The surface this nanobody covers is a glutamate-rich helix and its neighbouring loops, where leucine, proline and valine form a nonpolar patch among the charges. It belongs to a TfoX N-terminal domain-containing protein from Methylocystis.

Target sequence: MASDPALVERLRSILANHPHVEARRMFGGVCFTLNGNMCVGVHNKNLILRVGETRAEELLTREGVMPMDLTGKVMKGRATILPEAIRTDAQLTSYTQFAVDFVETLSPK

Starting nanobody: QLQLQESGPGLVKPSETLSLTCTVSGGSISERYVLWGWIRQPPGKGLEWIGHISSRGFTRYNPSLENRVTISVDTSKNQFSLKLSSVTAADTAVYYCARKDLFYGGYYGLDVKYRGQGTLVTVSS

The predicted pose of the binder on its target:
């Protein structure tokens, strides 16, 4: 399984100034961790966010946002952002910031 | 067996508030990963999305209407509602309530399988 290299590089650029962010390969994709916690990821051409349950439910009212589904099981507190919702870097930054804000509240790993 | 039924006045005077209720039966309005929405079709025109709400109360509205629209959910009655304020003749339309399954695509993508029969609301003096 591949991750879109262009989207990965866009995320790397947006996160370049954020301390304690690391990119890691995970199960068919690329994941960016913040203080050791999964934050954002790329699976195929989709952006994956960890934003917590309340924010995820709000984001799901937006066009181009879908539940994150792993093998028939929905990952609560996460959301899948389709490419059409992140065409611009402003859009990508805005969505990424939701995940950064949430993950910064978590204990470091 | 999910069914949606619109109810409310069929005639509203200009400048007043149009108010409709959708009753959901055969399913729960608290279902996760579903949006409950309103669409309308003015005479001789296409469908226009008005807005939708999650069971947790998160809303989105058509920007052209958002200053006049309120959509609410009442989980205890298994209902959701539409209020459209300051109506004019341009708001005359058939109004439908609908269910959007978030795993299914389309433009804000109200799921046509789970749409009510529609109710005509006429705005007239």
């Amino acid at each position: 399984m591949a991750s879109d290299p262009a989207l990965v590089e866009r995320l790397r650029s947006i996160l370049a100034n954020h301390p304690h962010v690391e990119a890691r390969r995970m199960f068919g994709g690329v994941c960016f961790t913040l203080n050791g916690n999964m934050c954002v990821g790329v699976h195929n051409k989709n952006l994956i966010l960890r934003v917590g349950e309340t924010r995820a439910e709000e984001l799901l009212t937006r066009e181009g946002v879908m539940p994150m589904d792993l093998t028939g099981k929905v990952m609560k507190g996460r959301a899948t952002i389709l490419p059409e919702a992140i065409r611009t870097d402003a859009q990508l930054t805005s969505y990424t910031q939701f995940a950064v804000d949430f993950v910064e509240t978590l204990s470091p790993k | 067996q999910l069914q949606l039924q619109e109810s409310g006045p069929g005639l509203v005077k200009p400048s007043e508030t149009l108010s409709l209720t959708c009753t959901v039966s055969g399913g729960s309005i608290s279902e996760r990963y579903v949006l409950w929405g309103w669409i309308r079709q003015p005479p001789g025109k296409g469908l226009e999305w008005i807005g939708h709400i999650s069971s947790r109360g998160f809303t989105r509205y058509n920007p052209s209407l958002e200053n006049r629209v309120t959509i609410s959910v009442d989980t205890s009655k298994n209902q959701f509602s539409l209020k459209l304020s300051s109506v004019t003749a341009a708001d005359t339309a058939v109004y439908y309530c609908a269910r959007k399954d978030l795993f299914y695509g389309g433009y804000y993508g109200l799921d046509v399988k789970y749409r009510g029969q529609g109710t005509l609301v006429t705005v007239s003096s």

All structures here are computed, and each substitution's effect is inferred from the predicted interface, not measured. Numbering is sequential along each chain and follows no antibody scheme.

At the start, the binder's CDR1 loop pairs Arg32 with target Glu57, lays Tyr33 across target Leu60, Pro67 and Val74, and rests Leu35 on target Thr61. CDR2 meets the helix through His52, Arg56, Phe58 and Arg60. In CDR3, Leu102 and Phe103 cover the nonpolar patch, while Tyr107 and Tyr108 lean on target Glu63. Each mutant is built from the working design, the best sequence so far.

## Mutant 1: G106R and Y108N

Q: Is the G106R, Y108N mutant predicted to strengthen or weaken binding?

A: Neither; predicted binding stays about the same. Binder position 106 makes no lasting contact as glycine or arginine, and the shorter Asn108 gives up the tyrosine's contact with target Glu63. That contact therefore seems dispensable. Neither substitution is kept.

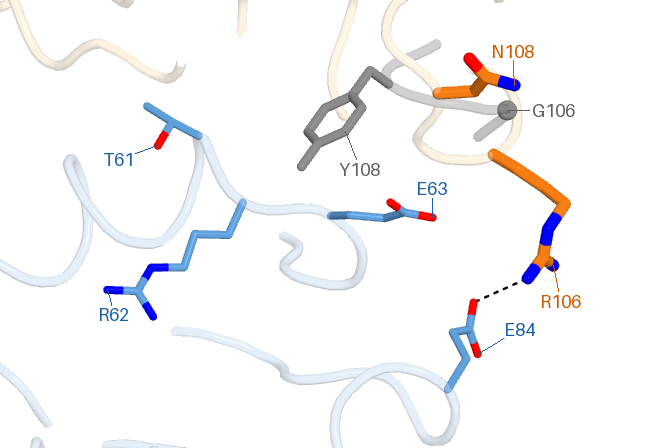
G106R and Y108N, with old side chains in gray, new ones in orange, and target Thr61, Arg62, Glu63 and Glu84 in blue. Only one of the repeated predictions is pictured each time, with dashes for its possible hydrogen bonds; the description keeps to bonds found in a majority of the models.

## Mutant 2: H52T and Y108R

Q: Weaker or stronger: the binder with H52T and Y108R?

A: Weaker, by prediction, and both are dropped. Binder His52 normally hydrogen-bonds to the backbone of target Thr61, and binder Tyr108 touches target Glu63. Threonine may be too short to keep that bond, but the mutant cannot be placed reliably, and either change could be responsible.

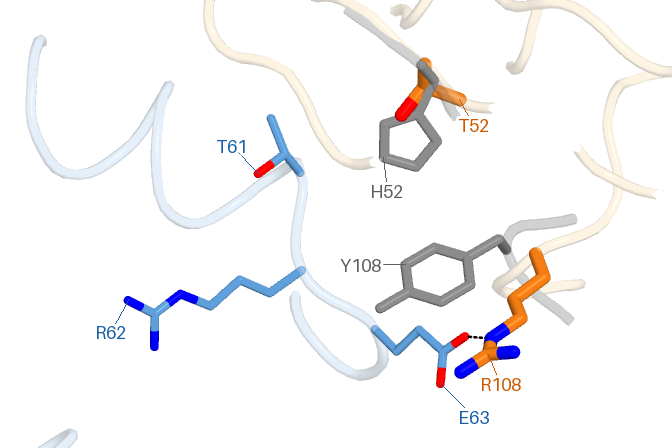
H52T and Y108R with target Thr61, Arg62 and Glu63.

## Mutant 3: F58R and L102A

Q: What is the verdict on F58R with L102A: tighter, looser or the same?

A: Much looser in the prediction, so the working design stands. The binder loses the ring lying against target Glu57 and Glu58, along with most of the side chain covering target Leu60 and Pro67. Arginine might seem a natural partner for glutamates, yet no convincing complex emerges. Lost packing at either site is a plausible cause.

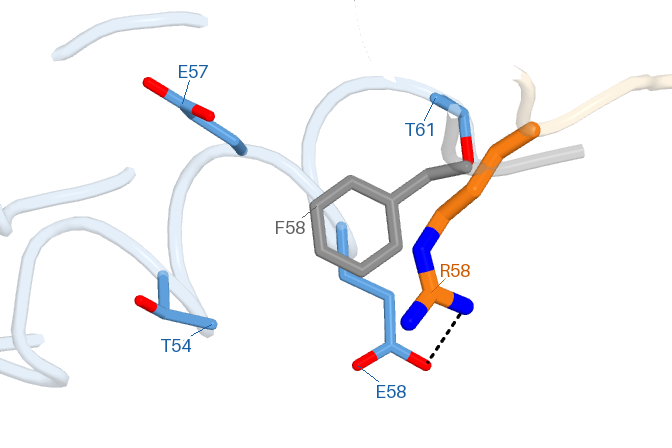
F58R with target Thr54, Glu57, Glu58 and Thr61.

## Mutant 4: S54Y and F103N

Q: Does the S54Y, F103N mutant bind more tightly than the working design?

A: No, it is predicted to bind far less tightly and is discarded. Binder Ser54 has no regular partner, while binder Phe103 covers target Pro67 and Val74. Polar asparagine may suit that patch poorly, or tyrosine may crowd CDR2; the mutant's position is too uncertain to tell.

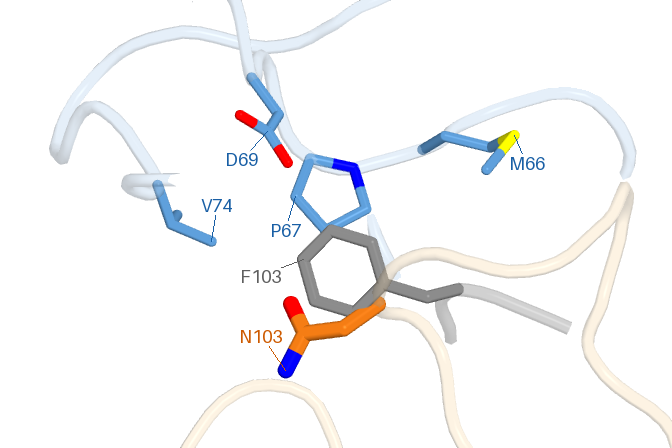
F103N with target Met66, Pro67, Asp69 and Val74.

## Mutant 5: R32E and L102V

Q: Are R32E and L102V predicted to strengthen or weaken binding?

A: To weaken it greatly, and neither is retained. R32E replaces the salt-bridge partner of target Glu57 with a like charge, while L102V shortens the side chain over target Leu60 and Pro67. Repulsion from the acidic helix is a reasonable guess, though there is no dependable structure and valine may contribute.

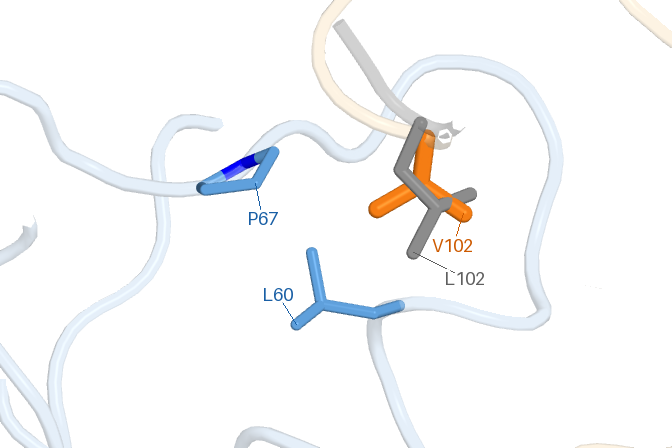
L102V, overlaid on the earlier design's pose, with target Leu60 and Pro67.

## Mutant 6: S54D and G106R

Q: Weaker or stronger with S54D and G106R?

A: Far weaker, as modelled, so both are set aside. Neither original binder residue holds the target steadily, and the mutant has no clear placement, so contacts do not explain the loss. Since G106R is tolerated in mutant 1, suspicion leans toward S54D, which adds negative charge to a loop facing target glutamates.

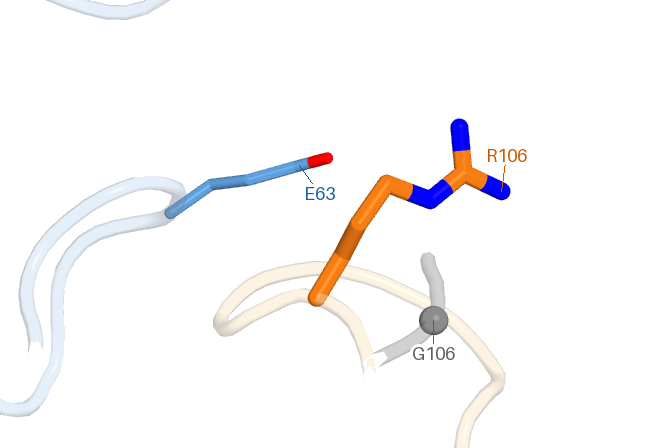
G106R, overlaid on the earlier design's pose, with target Glu63.

## Mutant 7: L102P

Q: Tighter, looser or the same with L102P alone?

A: Tighter, by prediction, and L102P enters the working design. The proline stays against target Pro67 but lets go of target Leu60. Elsewhere, binder Arg32 gains a salt bridge to target Glu53, binder His52 settles against target Thr61, and binder Phe103 reaches target Asp69, while binder Tyr108 leaves target Glu63. Proline restricts the backbone, so it may hold CDR3 in a shape that seats other residues better.

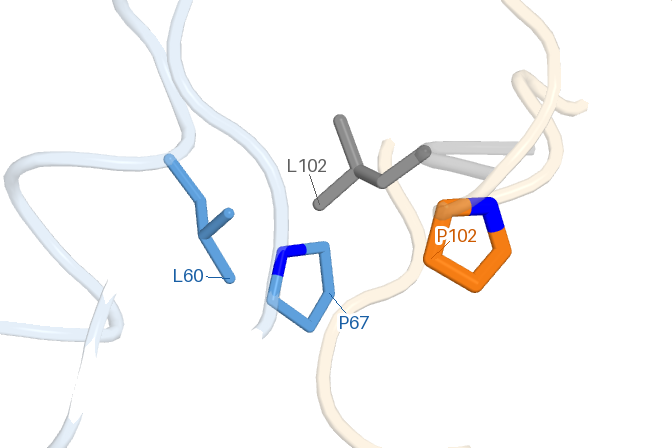
L102P with target Leu60 and Pro67.

## Mutant 8: D101E and D111R

Q: Do D101E and D111R make the working design bind more tightly?

A: Yes, predicted binding tightens, and both are carried forward. Neither position engages the target steadily, before or after, but the contacts around them change. Binder Tyr104 now meets target Met66, and binder Tyr108 meets target Met66 and Leu82. Meanwhile, binder Phe103 leaves target Pro67 and Asp69, and binder Tyr33 leaves target Leu60. The pair may reshape CDR3 or make the binder's charge more agreeable to an acidic surface; neither substitution can claim the gain alone.

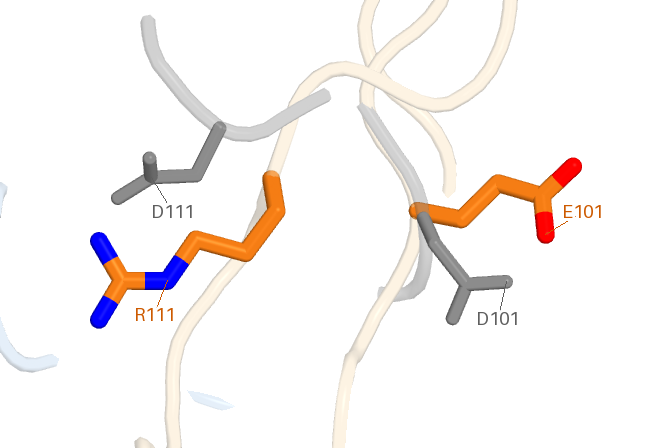
D101E and D111R, with no target residue near enough to draw.

## Mutant 9: F103Y

Q: Is F103Y predicted to strengthen or weaken binding?

A: To weaken it, so phenylalanine stays. Binder Phe103 only grazes target Met66, whereas tyrosine lies against target Pro67 and Asp69 and hydrogen-bonds to the latter. The binder shifts, bringing its Tyr33 onto target Leu60 and Lys76, but pulling its Tyr104 and Tyr108 off target Met66 and its Leu110 off target Leu60. The new hydrogen bond apparently does not repay the lost nonpolar packing.

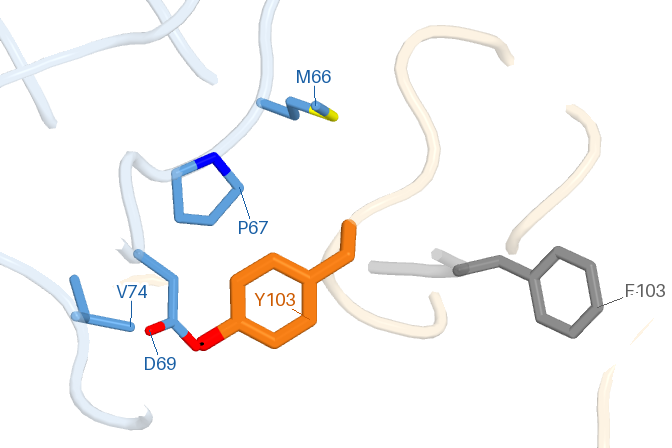
F103Y with target Met66, Pro67, Asp69 and Val74.

## Mutant 10: T59P and Y108V

Q: Weaker or stronger: the binder with T59P and Y108V?

A: Much weaker in the prediction, and the pair is dropped. Binder position 59 skims target Thr61 either way, but Val108 loses the tyrosine's hold on target Met66 and Leu82. Binder Tyr104 and Leu110 also release target Met66 and Leu60, respectively. These CDR3 losses seem to outweigh new hydrogen bonding from binder Arg60 to target Thr61 and the return of binder Tyr33 to target Leu60.

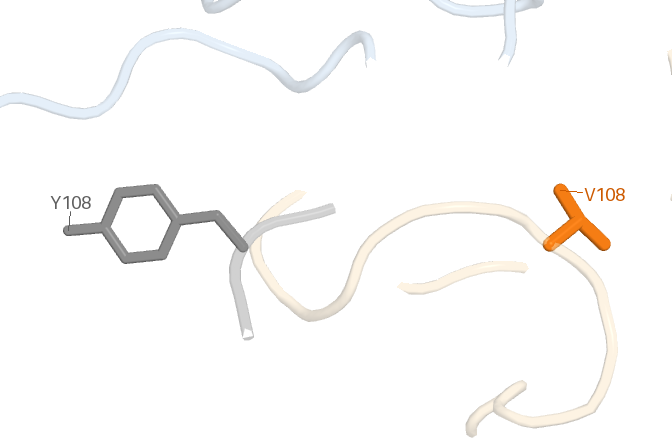
Y108V, with the old binder overlaid on the new pose and no target residue near enough to draw.

## Mutant 11: Y107N and Y108V

Q: What is the verdict on Y107N with Y108V: tighter, looser or the same?

A: Far looser, as computed, and neither is kept. Binder position 107 has no stable contact in either form, and Val108 keeps target Leu82 but misses Met66. Target Leu60 gains binder Tyr33 and loses binder Leu110. Again, thinner CDR3 packing may be the cause.

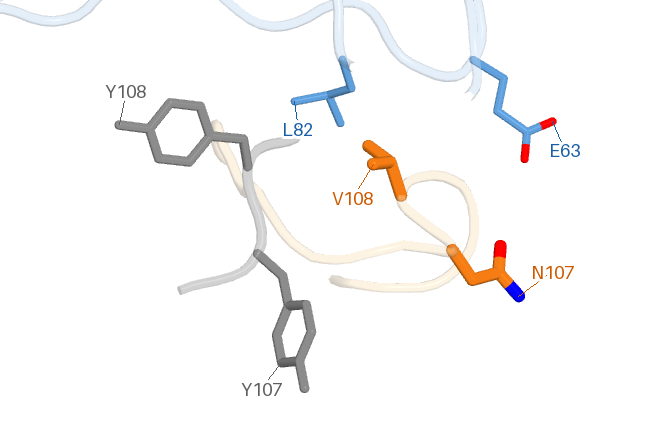
Y107N and Y108V with target Glu63 and Leu82, the old binder overlaid on the new pose.

## Mutant 12: F103Y and Y108V

Q: Does the F103Y, Y108V mutant bind more tightly than the working design?

A: No, it is predicted to bind about as tightly, and the working design is unchanged. Here binder Val108 keeps both target Met66 and Leu82, while binder Tyr103 merely brushes Met66, as phenylalanine does. The penalty of F103Y alone disappears, suggesting that a substitution's effect depends on how the rest of the loop sits.

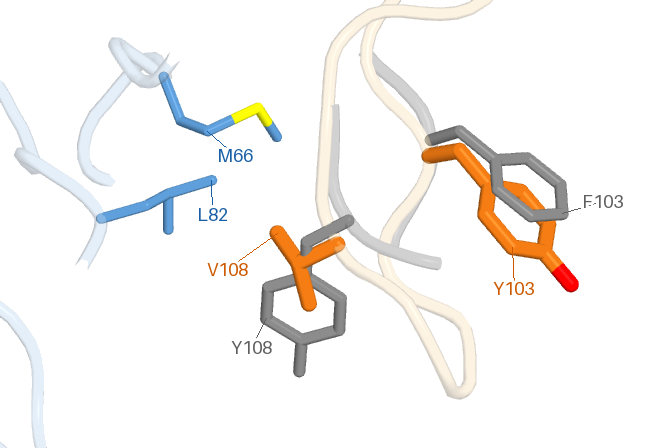
F103Y and Y108V with target Met66 and Leu82.

## Mutant 13: S30G and Y108V

Q: Are S30G and Y108V predicted to strengthen or weaken binding?

A: To weaken it sharply, so both are discarded. Binder position 30 has no steady partner before or after, yet the binder moves. Its Val108 misses target Met66 and Leu82, its Leu110 leaves target Leu60, and its Tyr33 trades target Pro67 for Leu60. Glycine may loosen CDR1, though its effect is not isolated.

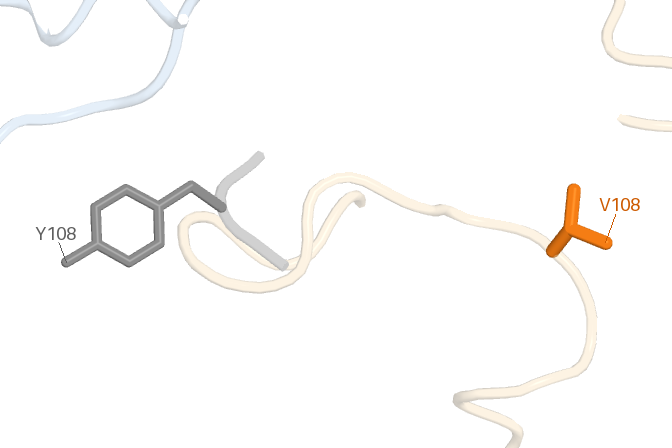
Y108V, with the old binder superposed on the new pose and no target residue within drawing range.

## Mutant 14: Y108V and L110F

Q: Weaker or stronger with Y108V and L110F?

A: Stronger, by prediction, and both join the working design. Binder Val108 retains target Met66 and Leu82. Binder Phe110 keeps the leucine's contacts with target Leu60 and Met66 and extends to Pro67, while binder Tyr33 regains target Leu60. The broad ring plausibly fills this nonpolar patch better, although the gain belongs to the pair.

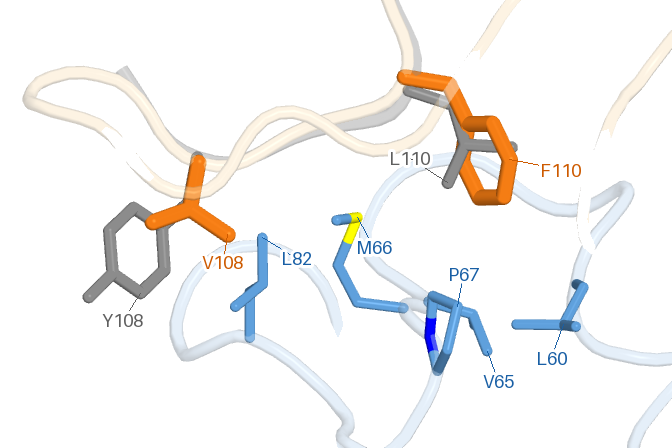
Y108V and L110F with target Leu60, Val65, Met66, Pro67 and Leu82.

## Mutant 15: R56S and G109M

Q: Tighter, looser or the same with R56S and G109M?

A: Much looser, as modelled, and neither is adopted. Binder Arg56 hydrogen-bonds to target Thr54 and lies along target Glu57 in a salt bridge; serine lacks both the reach and the charge. Binder Gly109 just touches target Met66, where a larger residue may not fit. Without a trustworthy placement, both explanations remain open.

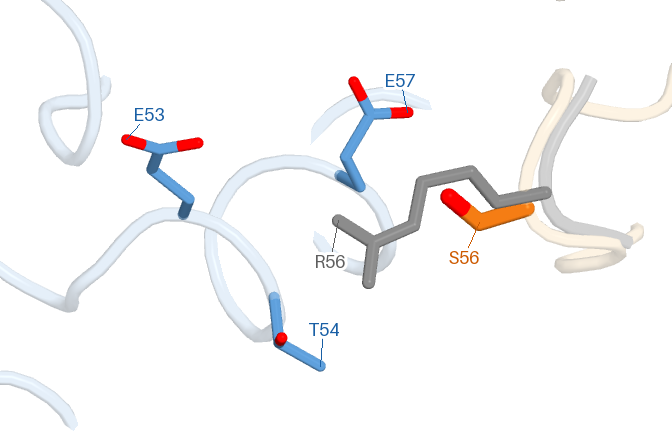
R56S with target Glu53, Thr54 and Glu57.

## Mutant 16: V112I

Q: Does V112I make the working design bind more tightly?

A: No, predicted binding is about the same, and valine stays. Neither side chain at binder position 112 keeps contact with the target, so the extra carbon probably has little to act on.

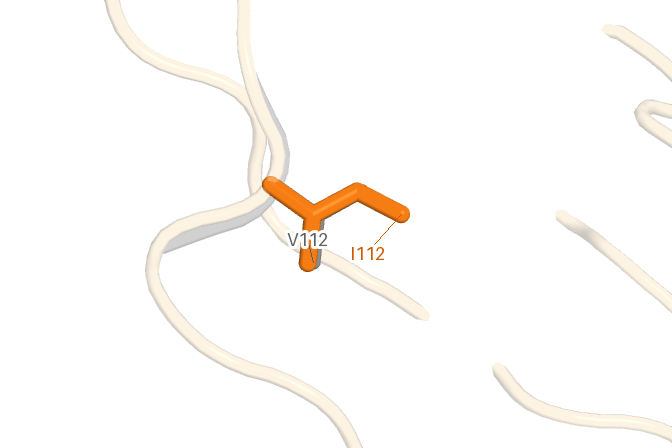
V112I, with no target residue close enough to show.

## Mutant 17: F58L and G109L

Q: Are F58L and G109L predicted to strengthen or weaken binding?

A: To weaken it greatly, and both are dropped. Binder Phe58 spreads across target Thr54, Glu57 and Glu58, which leucine may cover less well. As in mutant 15, a bulky residue also replaces binder Gly109 beside target Met66. No reliable complex is available to separate lost packing from crowding.

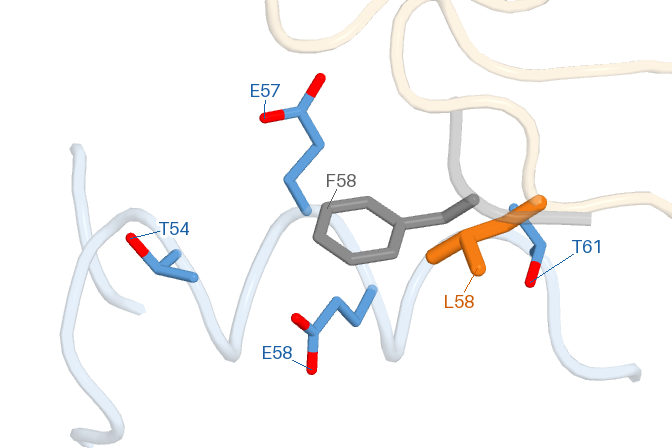
F58L with target Thr54, Glu57, Glu58 and Thr61.

## What the predictions favor

The best design is mutant 14, which carries D101E, L102P, Y108V, L110F and D111R, all in CDR3. It is predicted to bind far better than the start, with moderate confidence in the modelled interface.

Final sequence: QLQLQESGPGLVKPSETLSLTCTVSGGSISERYVLWGWIRQPPGKGLEWIGHISSRGFTRYNPSLENRVTISVDTSKNQFSLKLSSVTAADTAVYYCARKEPFYGGYVGFRVKYRGQGTLVTVSS

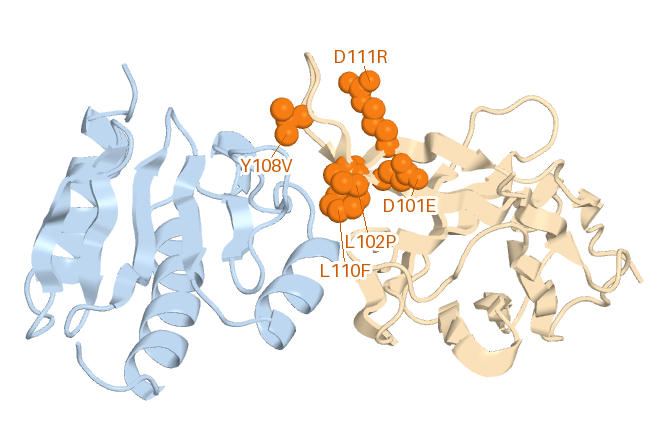
The whole final complex, with the target in pale blue, the binder in pale orange and side chains changed from the start as orange spheres.

Along the acidic helix, the predictions favor long, positive side chains beside a flat ring: binder Arg32 for target Glu53 and Glu57, binder Arg56 for target Thr54 and Glu57, and binder Phe58 across the helix face. Binder Leu35, His52 and Arg60 surround target Thr61, with the histidine bonding to its backbone.

Over target Leu60, Met66, Pro67, Val74 and Leu82, they favor aromatic and nonpolar cover from binder Tyr33, Pro102, Tyr104, Val108 and Phe110. Only the proline is shown to help on its own. Binder Val108 fares well only where it reaches both target Met66 and Leu82, and binder Glu101 and Arg111 appear to help indirectly, as a pair.

The predictions discourage acidic substitutions near the helix, removal of binder Arg56 or Phe58, and bulk at binder Gly109, though each warning comes from paired changes. They also disfavor gaining a hydrogen bond at the cost of CDR3's packing around target Met66.